The target is a host attachment protein from Alphaproteobacteria.

Target sequence: MLRDFADRITWVAVADGEKALILKNEDTDARPALRVLSATEIDNPPARAQGTSRPGRMNDGRAGGARKSSFDETDFHRLAETQFARELSARLNRAALCDAFDRLIIIAPPATLGELRLHYHTELKSRLTAEIDKDLTGSPVEDIERHVASALAAAG

Starting nanobody, numbered sequentially along its chain: QVQLVESGGGLVQAGGSLRLSCAASGFTISKSGMHWYRQAPGKEREWVAAINSNGSSTHYADSVKGRFTISRDNAKNTVYLQMNSLKPEDTAVYYCNVLNVDGPPGLVSYWGQGTQVTVSS

Here is the predicted structure of the unmutated complex.
Amino acid sequence: MLRDFADRITWVAVADGEKALILKNEDTDARPALRVLSATEIDNPPARAQGTSRPGRMNDGRAGGARKSSFDETDFHRLAETQFARELSARLNRAALCDAFDRLIIIAPPATLGELRLHYHTELKSRLTAEIDKDLTGSPVEDIERHVASALAAAG
Amino acid sequence: QVQLVESGGGLVQAGGSLRLSCAASGFTISKSGMHWYRQAPGKEREWVAAINSNGSSTHYADSVKGRFTISRDNAKNTVYLQMNSLKPEDTAVYYCNVLNVDGPPGLVSYWGQGTQVTVSS
């Protein structure tokens, strides 16, 4: 497989289960300068914040284990994160299918990466340069740029 | 105001052909990738085809490869889907979609209202 050294468009997706930034590198691989293309976020309070009021059947002493109802508040939180990751992958797939980027770096915690991977189109996979299993959604852009520079150097 | 208007749907016998058009207004498609999707009754919307901004790259779902061709005429601000060798399972509402990746508000997706394609056996 041959790789072209021409000016390649590099995108970076930085995500967790509730927030995502999609950024474009506007400078070199060694000294990236990232510009935000998209910022999305969902309102998905943590399960403990939602679980301070217990489900009405917890009094039976076998909450979660006794039931198939899936009304466990942890289940709702995970469903929202799963749906968020699926939509993020769909957006990235659509962009890859139209040649919006030549290379993609994804930075996300392992659970988010695992969910994203379930939905990659082959055109996205072929452009995936690195996956970095960190939550950098709250990090200064300079930290993100440093991780990106390291990943691009390792890829060659 | 951004609008996408699909046309060219209709009733056709199996083995026949149709050409769908997607006319854009309120923006110029020449810098945008374009997609066709379809949705059969009771099913999830599925991706059909994609074309990049200058038309140099096209992609197709396996179920339509060799039968459907996506094309664009940037001067007419229009995207087409030529559908040949149609099968009853191609029956669906067909939607065009644009993903704007440059300019504010960045990475914005627009959809048309759809056009019905019905393929009789």
């Amino acid at each position: 497989m041959l790789r072209d050294f021409a000016d390649r468009i590099t995108w970076v997706a930085v995500a967790d289960g509730e927030k995502a930034l999609i950024l474009k590198n506007e400078d070199t691989d060694a000294r990236p300068a990232l510009r935000v293309l998209s910022a999305t976020e969902i309102d998905n309070p943590p399960a403990r914040a939602q679980g301070t009021s217990r489900p009405g059947r917890m009094n039976d002493g076998r909450a979660g284990g006794a039931r198939k109802s899936s009304f466990d508040e942890t289940d709702f939180h995970r469903l929202a994160e799963t749906q968020f990751a699926r939509e993020l992958s769909a957006r990235l797939n659509r962009a890859a299918l139209c040649d919006a980027f030549d290379r993609l770096i994804i930075i996300a915690p392992p659970a988010t990466l695992g969910e994203l991977r379930l939905h990659y189109h082959t055109e996205l996979k072929s452009r995936l340069t690195a996956e970095i299993d960190k939550d950098l959604t709250g990090s200064p852009v300079e930290d993100i740029e440093r991780h990106v520079a390291s990943a691009l150097a390792a890829a060659g | 105001q951004v609008q996408l208007v699909e046309s060219g749907g209709g009733l056709v016998q199996a083995g026949g052909s149709l050409r769908l058009s997607c006319a854009a207004s309120g923006f110029t498609i020449s810098k945008s990738g374009m997609h066709w999707y379809r949705q059969a009754p009771g099913k999830e919307r599925e991706w059909v085809a994609a074309i990049n901004s200058n038309g140099s790259s096209t992609h197709y779902a396996d179920s339509v490869k060799g039968r459907f061709t996506i094309s664009r005429d940037n001067a007419k601000n229009t995207v087409y889907l030529q559908m040949n060798s149609l099968k009853p399972e191609d029956t669906a509402v067909y939607y065009c979609n644009v993903l704007n990746v440059d300019g504010p508000p960045g990475l914005v997706s627009y959809w048309g209202q759809g056009t019905q394609v019905t393929v009789s056996s």

Every structure and change in binding described here is a computer prediction, and none comes from a laboratory measurement.

Could changing the binder's Ser57 to His, Val101 to Met and Asp102 to Asn weaken its hold on the target? Yes, the predicted loss is large. In the starting design, Ser57 in CDR2 hydrogen bonds to target Asp99, while in CDR3 Val101 rests on target Trp11 and Asp102 grazes target Lys24. The mutant has no reliable binding pose, so we cannot tell which edit is responsible. The starting design remains the current lead.

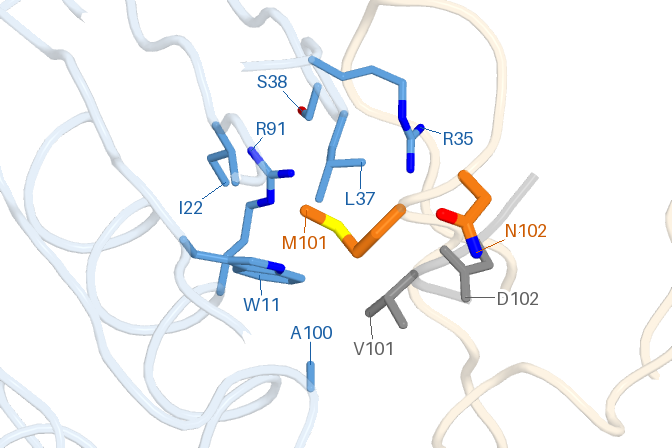
Val101 to Met and Asp102 to Asn near target Trp11, Ile22 and Leu37, with old side chains in gray, new ones in orange and target residues in blue. Throughout, dashed lines are the polar contacts of just the one model drawn; only those that persist from model to model count as bonds in the text.

Say we change Asn52 to Arg, Val101 to Tyr and Leu107 to Arg: gain, loss or no real change? A large predicted loss. The binder's Asn52 lies against target Cys98 and Asp99, hydrogen bonding to the latter, and its Leu107 sits on target Trp11, Ile22 and Ser38. Longer or bulkier side chains may not fit these sites or Val101's place by Trp11, but the mutant yields no trustworthy pose to check.

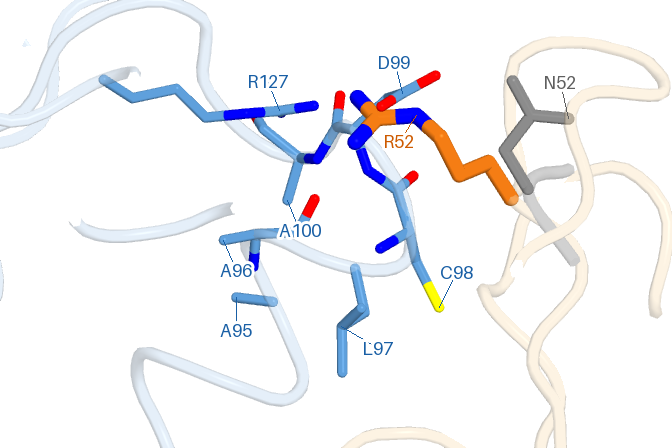
Asn52 to Arg, overlaid on the earlier design's pose, near target Leu97, Cys98 and Asp99.

Is the binder worse than the current lead after Gly33 to Asn, Leu99 to Phe and Gly106 to Gln? Yes, it is predicted to be far worse. Gly33 in CDR1 skims target Cys98, Gly106 skims target Leu37, and the binder's Leu99 nestles against target Arg94 and Ala95. Every edit adds bulk, so crowding is plausible, though the mutant's placement is too uncertain to show where.

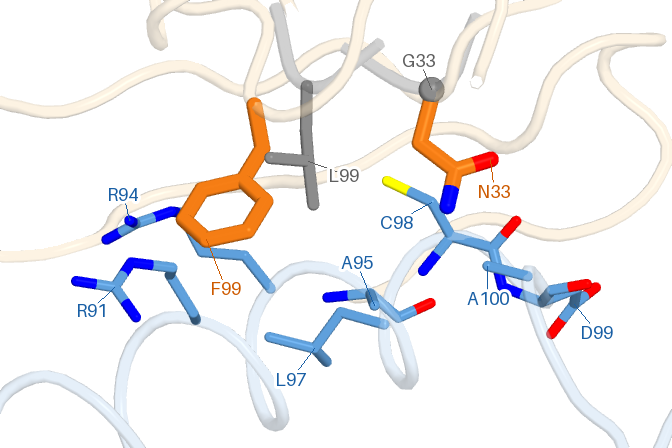
Leu99 to Phe and Gly33 to Asn, overlaid on the earlier design's pose, near target Arg94, Ala95 and Cys98.

What does Asp102 to Trp do on its own? Predicted binding becomes much weaker, and no dependable pose remains. The binder's Asp102 only brushes target Lys24, yet the edit replaces a small acid beside a positive charge with a large neutral ring. The lost attraction, the added bulk or a change in the loop's shape could each explain the result.

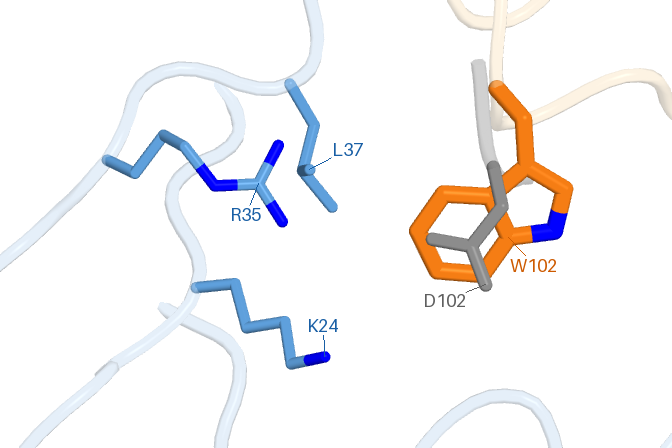
Asp102 to Trp near target Lys24, Arg35 and Leu37.

Does Ser109 to Arg strengthen binding? No, it is predicted to weaken it greatly. Ser109, late in the binder's CDR3, makes slight contact with target Arg94, and target Arg91 is nearby. The mutant has no convincing pose, but a reasonable inference is that these arginines repel another positive charge.

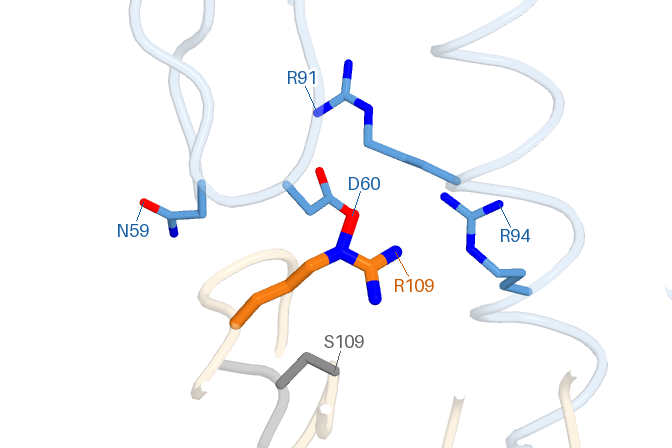
Ser109 to Arg near target Arg91 and Arg94.

Should we worry about Pro105 to Asp, Gly106 to Ala and Leu107 to Phe? No, together they are predicted to improve binding. The binder's Phe107 keeps the leucine's contacts with target Trp11, Ile22 and Ser38, extends to Arg91 and Leu92, and makes a backbone hydrogen bond to Arg91. Ala106 settles against target Leu37, which the glycine hardly reached, while Asp105 gives up the proline's faint contact there.

Fuller coverage of this largely nonpolar patch may explain the gain, although no single edit can take the credit. All three are carried forward in the current lead.

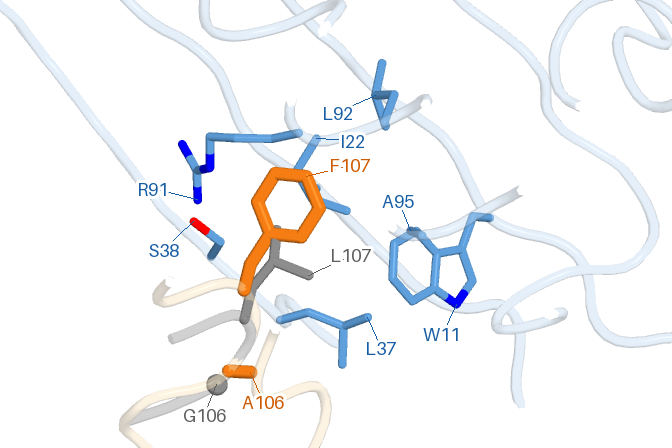
Leu107 to Phe and Gly106 to Ala near target Trp11, Ile22, Leu37, Arg91 and Leu92.

Could Ala50 to Lys, Ile51 to Arg and Asn52 to Phe weaken the interaction? Yes, the prediction is much weaker binding, with no credible pose. In the binder's CDR2, Ala50 meets target Leu97, Ile51 lightly touches target Cys98, and Asn52 hydrogen bonds to target Asp99. Phenylalanine cannot make that side-chain bond, and long charged residues may suit the nonpolar neighbours poorly. We cannot separate these effects.

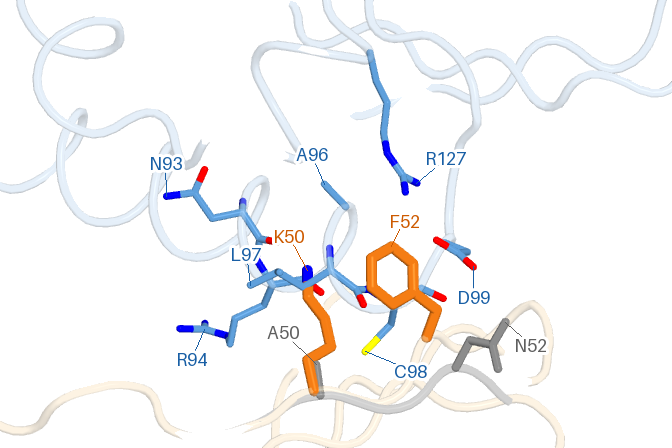
Asn52 to Phe and Ala50 to Lys, overlaid on the earlier design's pose, near target Leu97, Cys98 and Asp99.

Suppose we change only Ser57 to Thr: gain, loss or neither? A predicted gain. Threonine keeps the hydrogen bond to target Asp99 and, with its extra methyl group, also presses against that residue. Elsewhere, the binder's framework Tyr37 gains a hydrogen bond to target Arg94, while its Ala50 leaves target Leu97 and its Val101 leaves target Trp11. The benefit may therefore reflect a small shift of the whole interface. Thr57 joins the current lead.

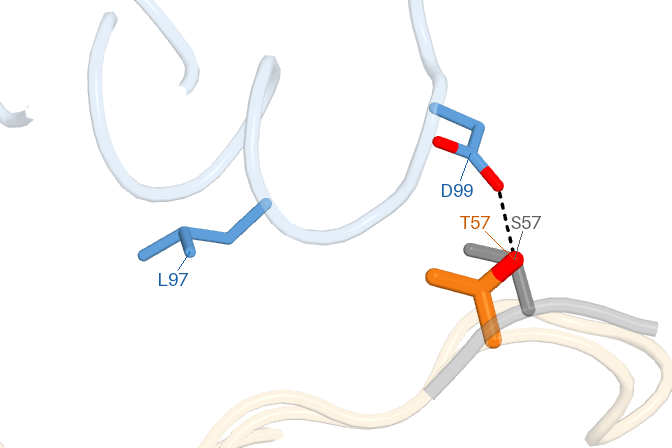
Ser57 to Thr near target Leu97 and Asp99.

Do Ile51 to Leu, Leu99 to Ile and Asp102 to Gly leave us with a worse binder? Yes, far worse by prediction. The binder's Leu51 still skims target Cys98, and its Ile99 still lies on target Arg94 and Ala95. But Asp102 forms a salt bridge with target Lys24 in the current lead, and Gly102 has no lasting contact. Thr57 also loses its close fit against target Asp99. The missing bridge is a plausible cause, though the other edits may contribute.

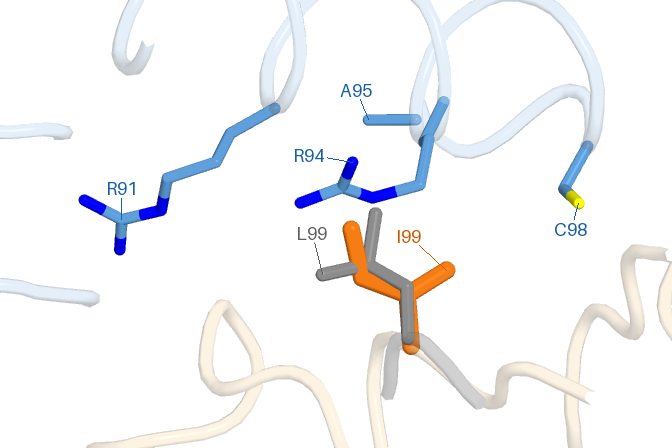
Leu99 to Ile near target Arg91, Arg94 and Ala95.

What is the consequence of Ser109 to Glu? Binding is predicted to become stronger. Where the binder's serine only grazed target Arg94, glutamate forms salt bridges with both Arg91 and Arg94. Recall that arginine at this position fared very badly. Opposite charges with opposite outcomes suggest that this stretch of target helix favors an acidic partner. Glu109 is kept in the current lead.

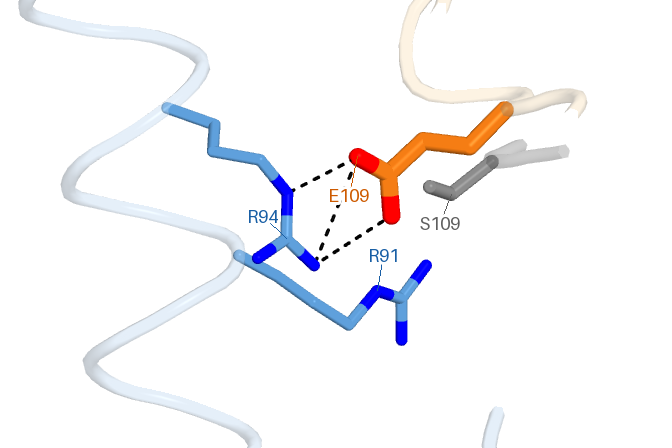
Ser109 to Glu near target Arg91 and Arg94.

Does Phe107 to Met tighten binding? No, predicted binding stays about the same. The binder's methionine keeps the ring's contacts with target Trp11, Ile22, Ser38 and Arg91, and reaches Leu37, but gives up Leu92 and Ala95. The salt bridges from binder Glu44 to target Arg86 and from binder Glu109 to target Arg91 also disappear. A flexible nonpolar chain seems an adequate substitute, but the current lead keeps Phe107.

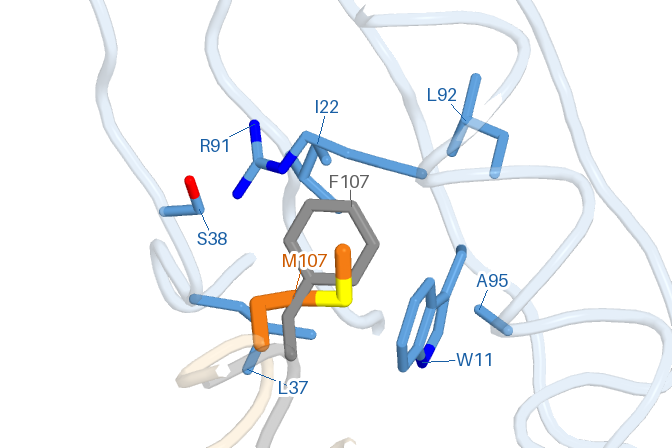
Phe107 to Met near target Trp11, Ile22, Leu37, Ser38 and Arg91.

Is there reason to fear Thr57 to Glu, Val101 to Ala and Phe107 to Asp? Yes, binding is predicted to worsen sharply. The binder's Glu57 replaces a hydrogen bond to target Asp99 with a negative charge beside that acid. Ala101 stays against target Ala100, where the valine now sits.

Asp107 loses target Leu92 and Ala95 but lies on Trp11, Ile22 and Leu37, hydrogen bonds to Ser38, and binds Arg91 through a backbone hydrogen bond and a salt bridge. The binder's Glu109 loses its own bridge to Arg91. Repulsion at position 57 is a natural suspect, but this mutant does not isolate it.

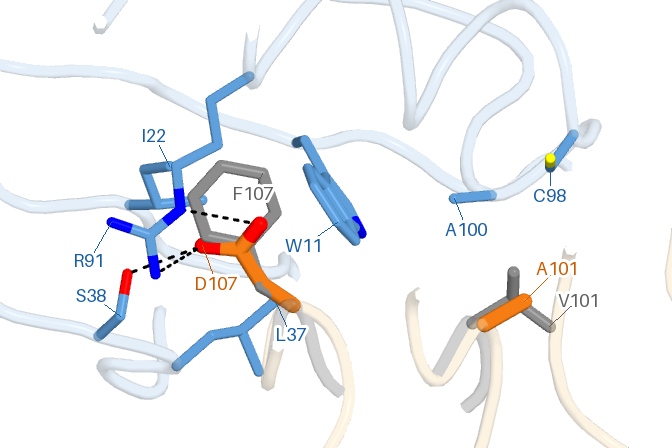
Phe107 to Asp and Val101 to Ala near target Trp11, Ser38, Arg91 and Ala100.

Might Met34 to Trp loosen the complex? Probably not, as predicted binding is similar. Both residues make only marginal contact with target Cys98. This CDR1 position usually points into a nanobody's core, which may be why the larger ring makes so little difference at the interface. Met34 stays.

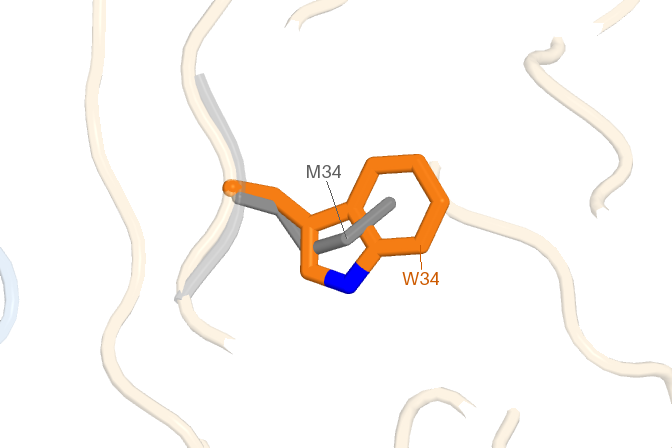
Met34 to Trp, with no target residue near enough to be drawn.

Say we change Thr57 to Ser, restoring the original residue: gain, loss or no real change? No real change is predicted. The binder's serine loses the hydrogen bond and snug contact with target Asp99 and merely brushes it. Why does reversing a helpful edit cost so little? Perhaps Glu109, added since, makes the complex less dependent on this site, but the contacts do not settle it. Thr57 remains.

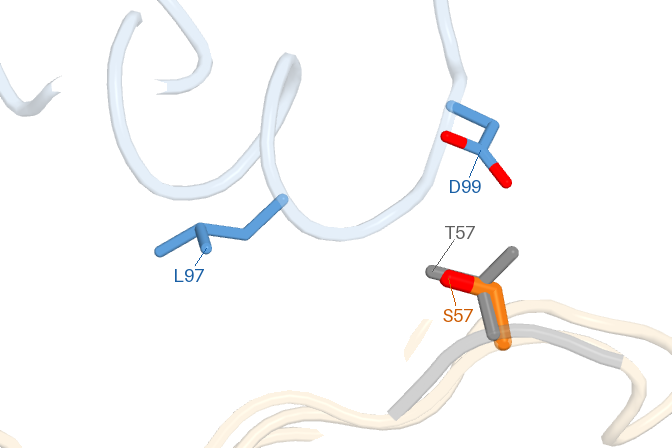
Thr57 to Ser near target Leu97 and Asp99.

Does the binder fall behind the current lead after Gly33 to Ile? Yes, it is predicted to fall far behind, with no reliable pose. The binder's Gly33 just reaches target Cys98, and this time the edit comes alone. There may be no room for a branched side chain, or CDR1 may need a backbone shape that glycine allows. Evidently a position with little contact can still be sensitive.

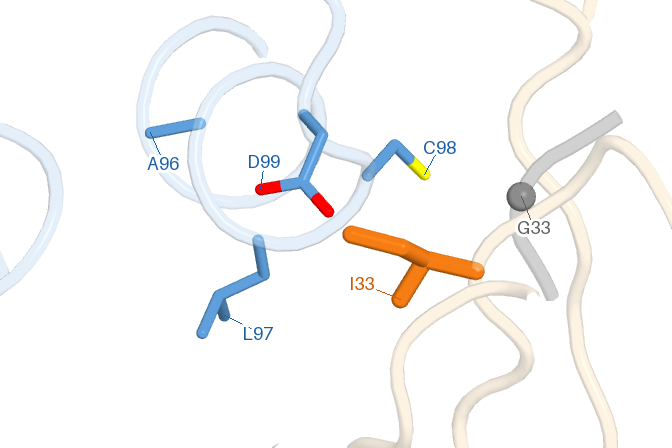
Gly33 to Ile near target Leu97, Cys98 and Asp99.

What follows from Met34 to Val, Gly103 to Ser and Glu109 to Ile? Much weaker predicted binding. The binder's Val34 still skims target Cys98, and position 103 trades a faint contact with target Arg35 for one with Leu37. Ile109 cannot form the glutamate's salt bridges to target Arg91 and Arg94, and only grazes Arg94. Binder Tyr37 also lets go of Arg94, and binder Glu44 of target Arg86. Losing so much of the hold on these arginines probably matters, although the edits are not separated.

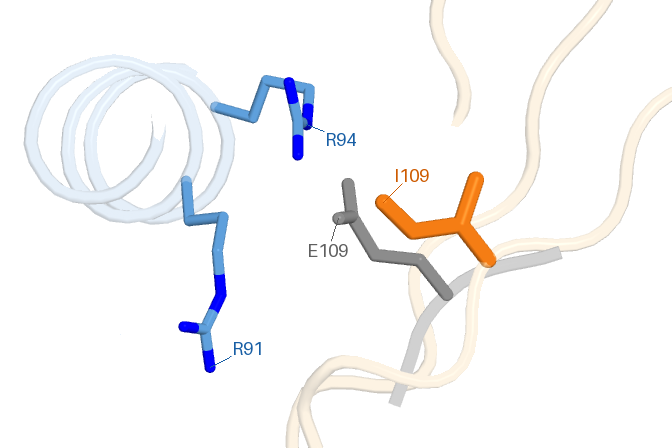
Glu109 to Ile near target Arg91 and Arg94.

Does Phe107 to Asp alone strengthen binding? No, the prediction is about the same. The binder's aspartate gives up target Leu92 and Ala95, stays against Trp11 and Ile22, and reaches Leu37. It hydrogen bonds to target Ser38 and takes over the salt bridge to Arg91 from binder Glu109. Polar contacts seem to make up for the missing ring.

The earlier large loss involving Asp107 therefore points toward Thr57 to Glu, Val101 to Ala or the combination of edits. The current lead keeps Phe107.

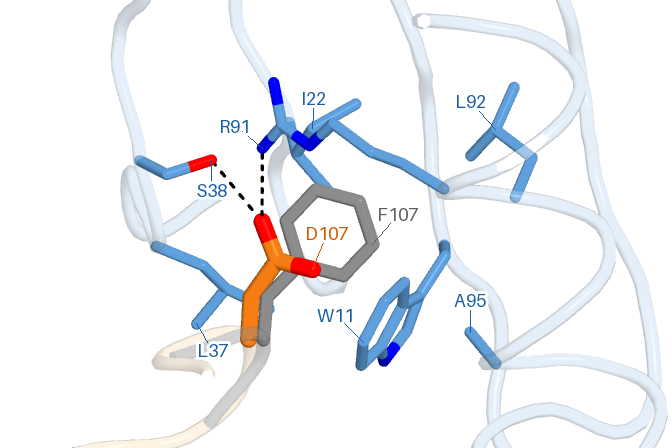
Phe107 to Asp near target Trp11, Ile22, Ser38 and Arg91.

Should Gly33 to Thr, Met34 to Leu and Pro104 to Tyr concern us? Yes, binding is predicted to drop steeply, and the pose becomes uncertain. The binder's Gly33 and Met34 lightly touch target Cys98, and its Pro104 lightly touches target Arg35. Position 34 has tolerated tryptophan, whereas every mutant replacing Gly33 has fared badly. That casts suspicion on Thr33, though removing the proline could also reshape CDR3.

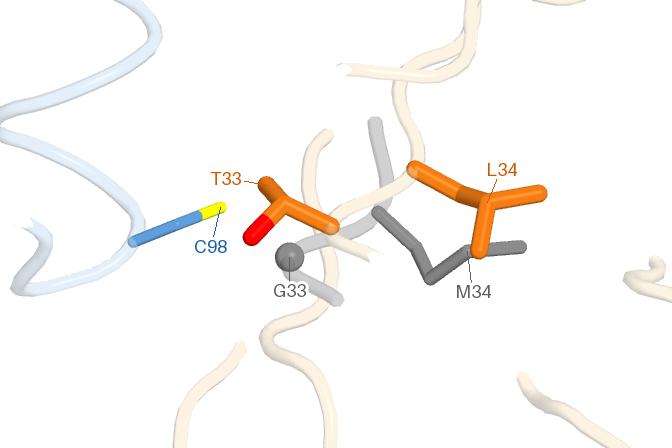
Gly33 to Thr and Met34 to Leu near target Cys98.

The best design overall carries Ser57 to Thr, Pro105 to Asp, Gly106 to Ala, Leu107 to Phe and Ser109 to Glu. It is predicted to bind far better than the starting nanobody, and its interface is modelled with confidence.

Final sequence: QVQLVESGGGLVQAGGSLRLSCAASGFTISKSGMHWYRQAPGKEREWVAAINSNGSTTHYADSVKGRFTISRDNAKNTVYLQMNSLKPEDTAVYYCNVLNVDGPDAFVEYWGQGTQVTVSS

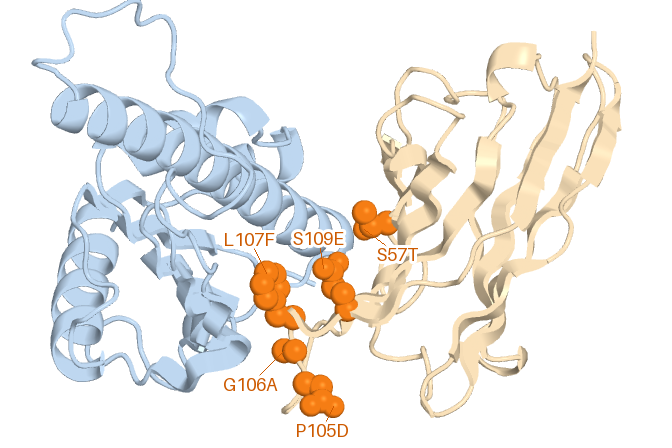
The whole final complex, with the target in pale blue, the binder in pale orange and side chains that differ from the start as orange spheres.

So what does this target want from a binder? The predictions favor acids facing its positive charges, most clearly binder Glu109 against target Arg91 and Arg94. Binder Asp102 likewise pairs with target Lys24, and binder Glu44 with target Arg86. The end of the target helix, from Arg94 to Cys98, is held by the binder's His35, Tyr37, Trp47, His59 and Leu99. These mostly aromatic or nonpolar side chains stay throughout, though only Leu99 is ever edited.

Beside target Asp99, the predictions favor small neutral hydrogen bonders: Asn52, with Thr or Ser at binder position 57. Binder position 107 needs to engage the patch around target Trp11, Ile22, Ser38 and Arg91. Phenylalanine covers it, with Ala106 alongside on target Leu37, while methionine and aspartate do about as well through different contacts.

The predictions argue most directly against arginine at binder position 109, tryptophan at 102 and isoleucine in place of Gly33. Less certainly, because these edits come in groups, they discourage any other side chain at 33, removing the acid at 102 or 109, placing an acid at 57, and putting long or bulky residues at 50 to 52.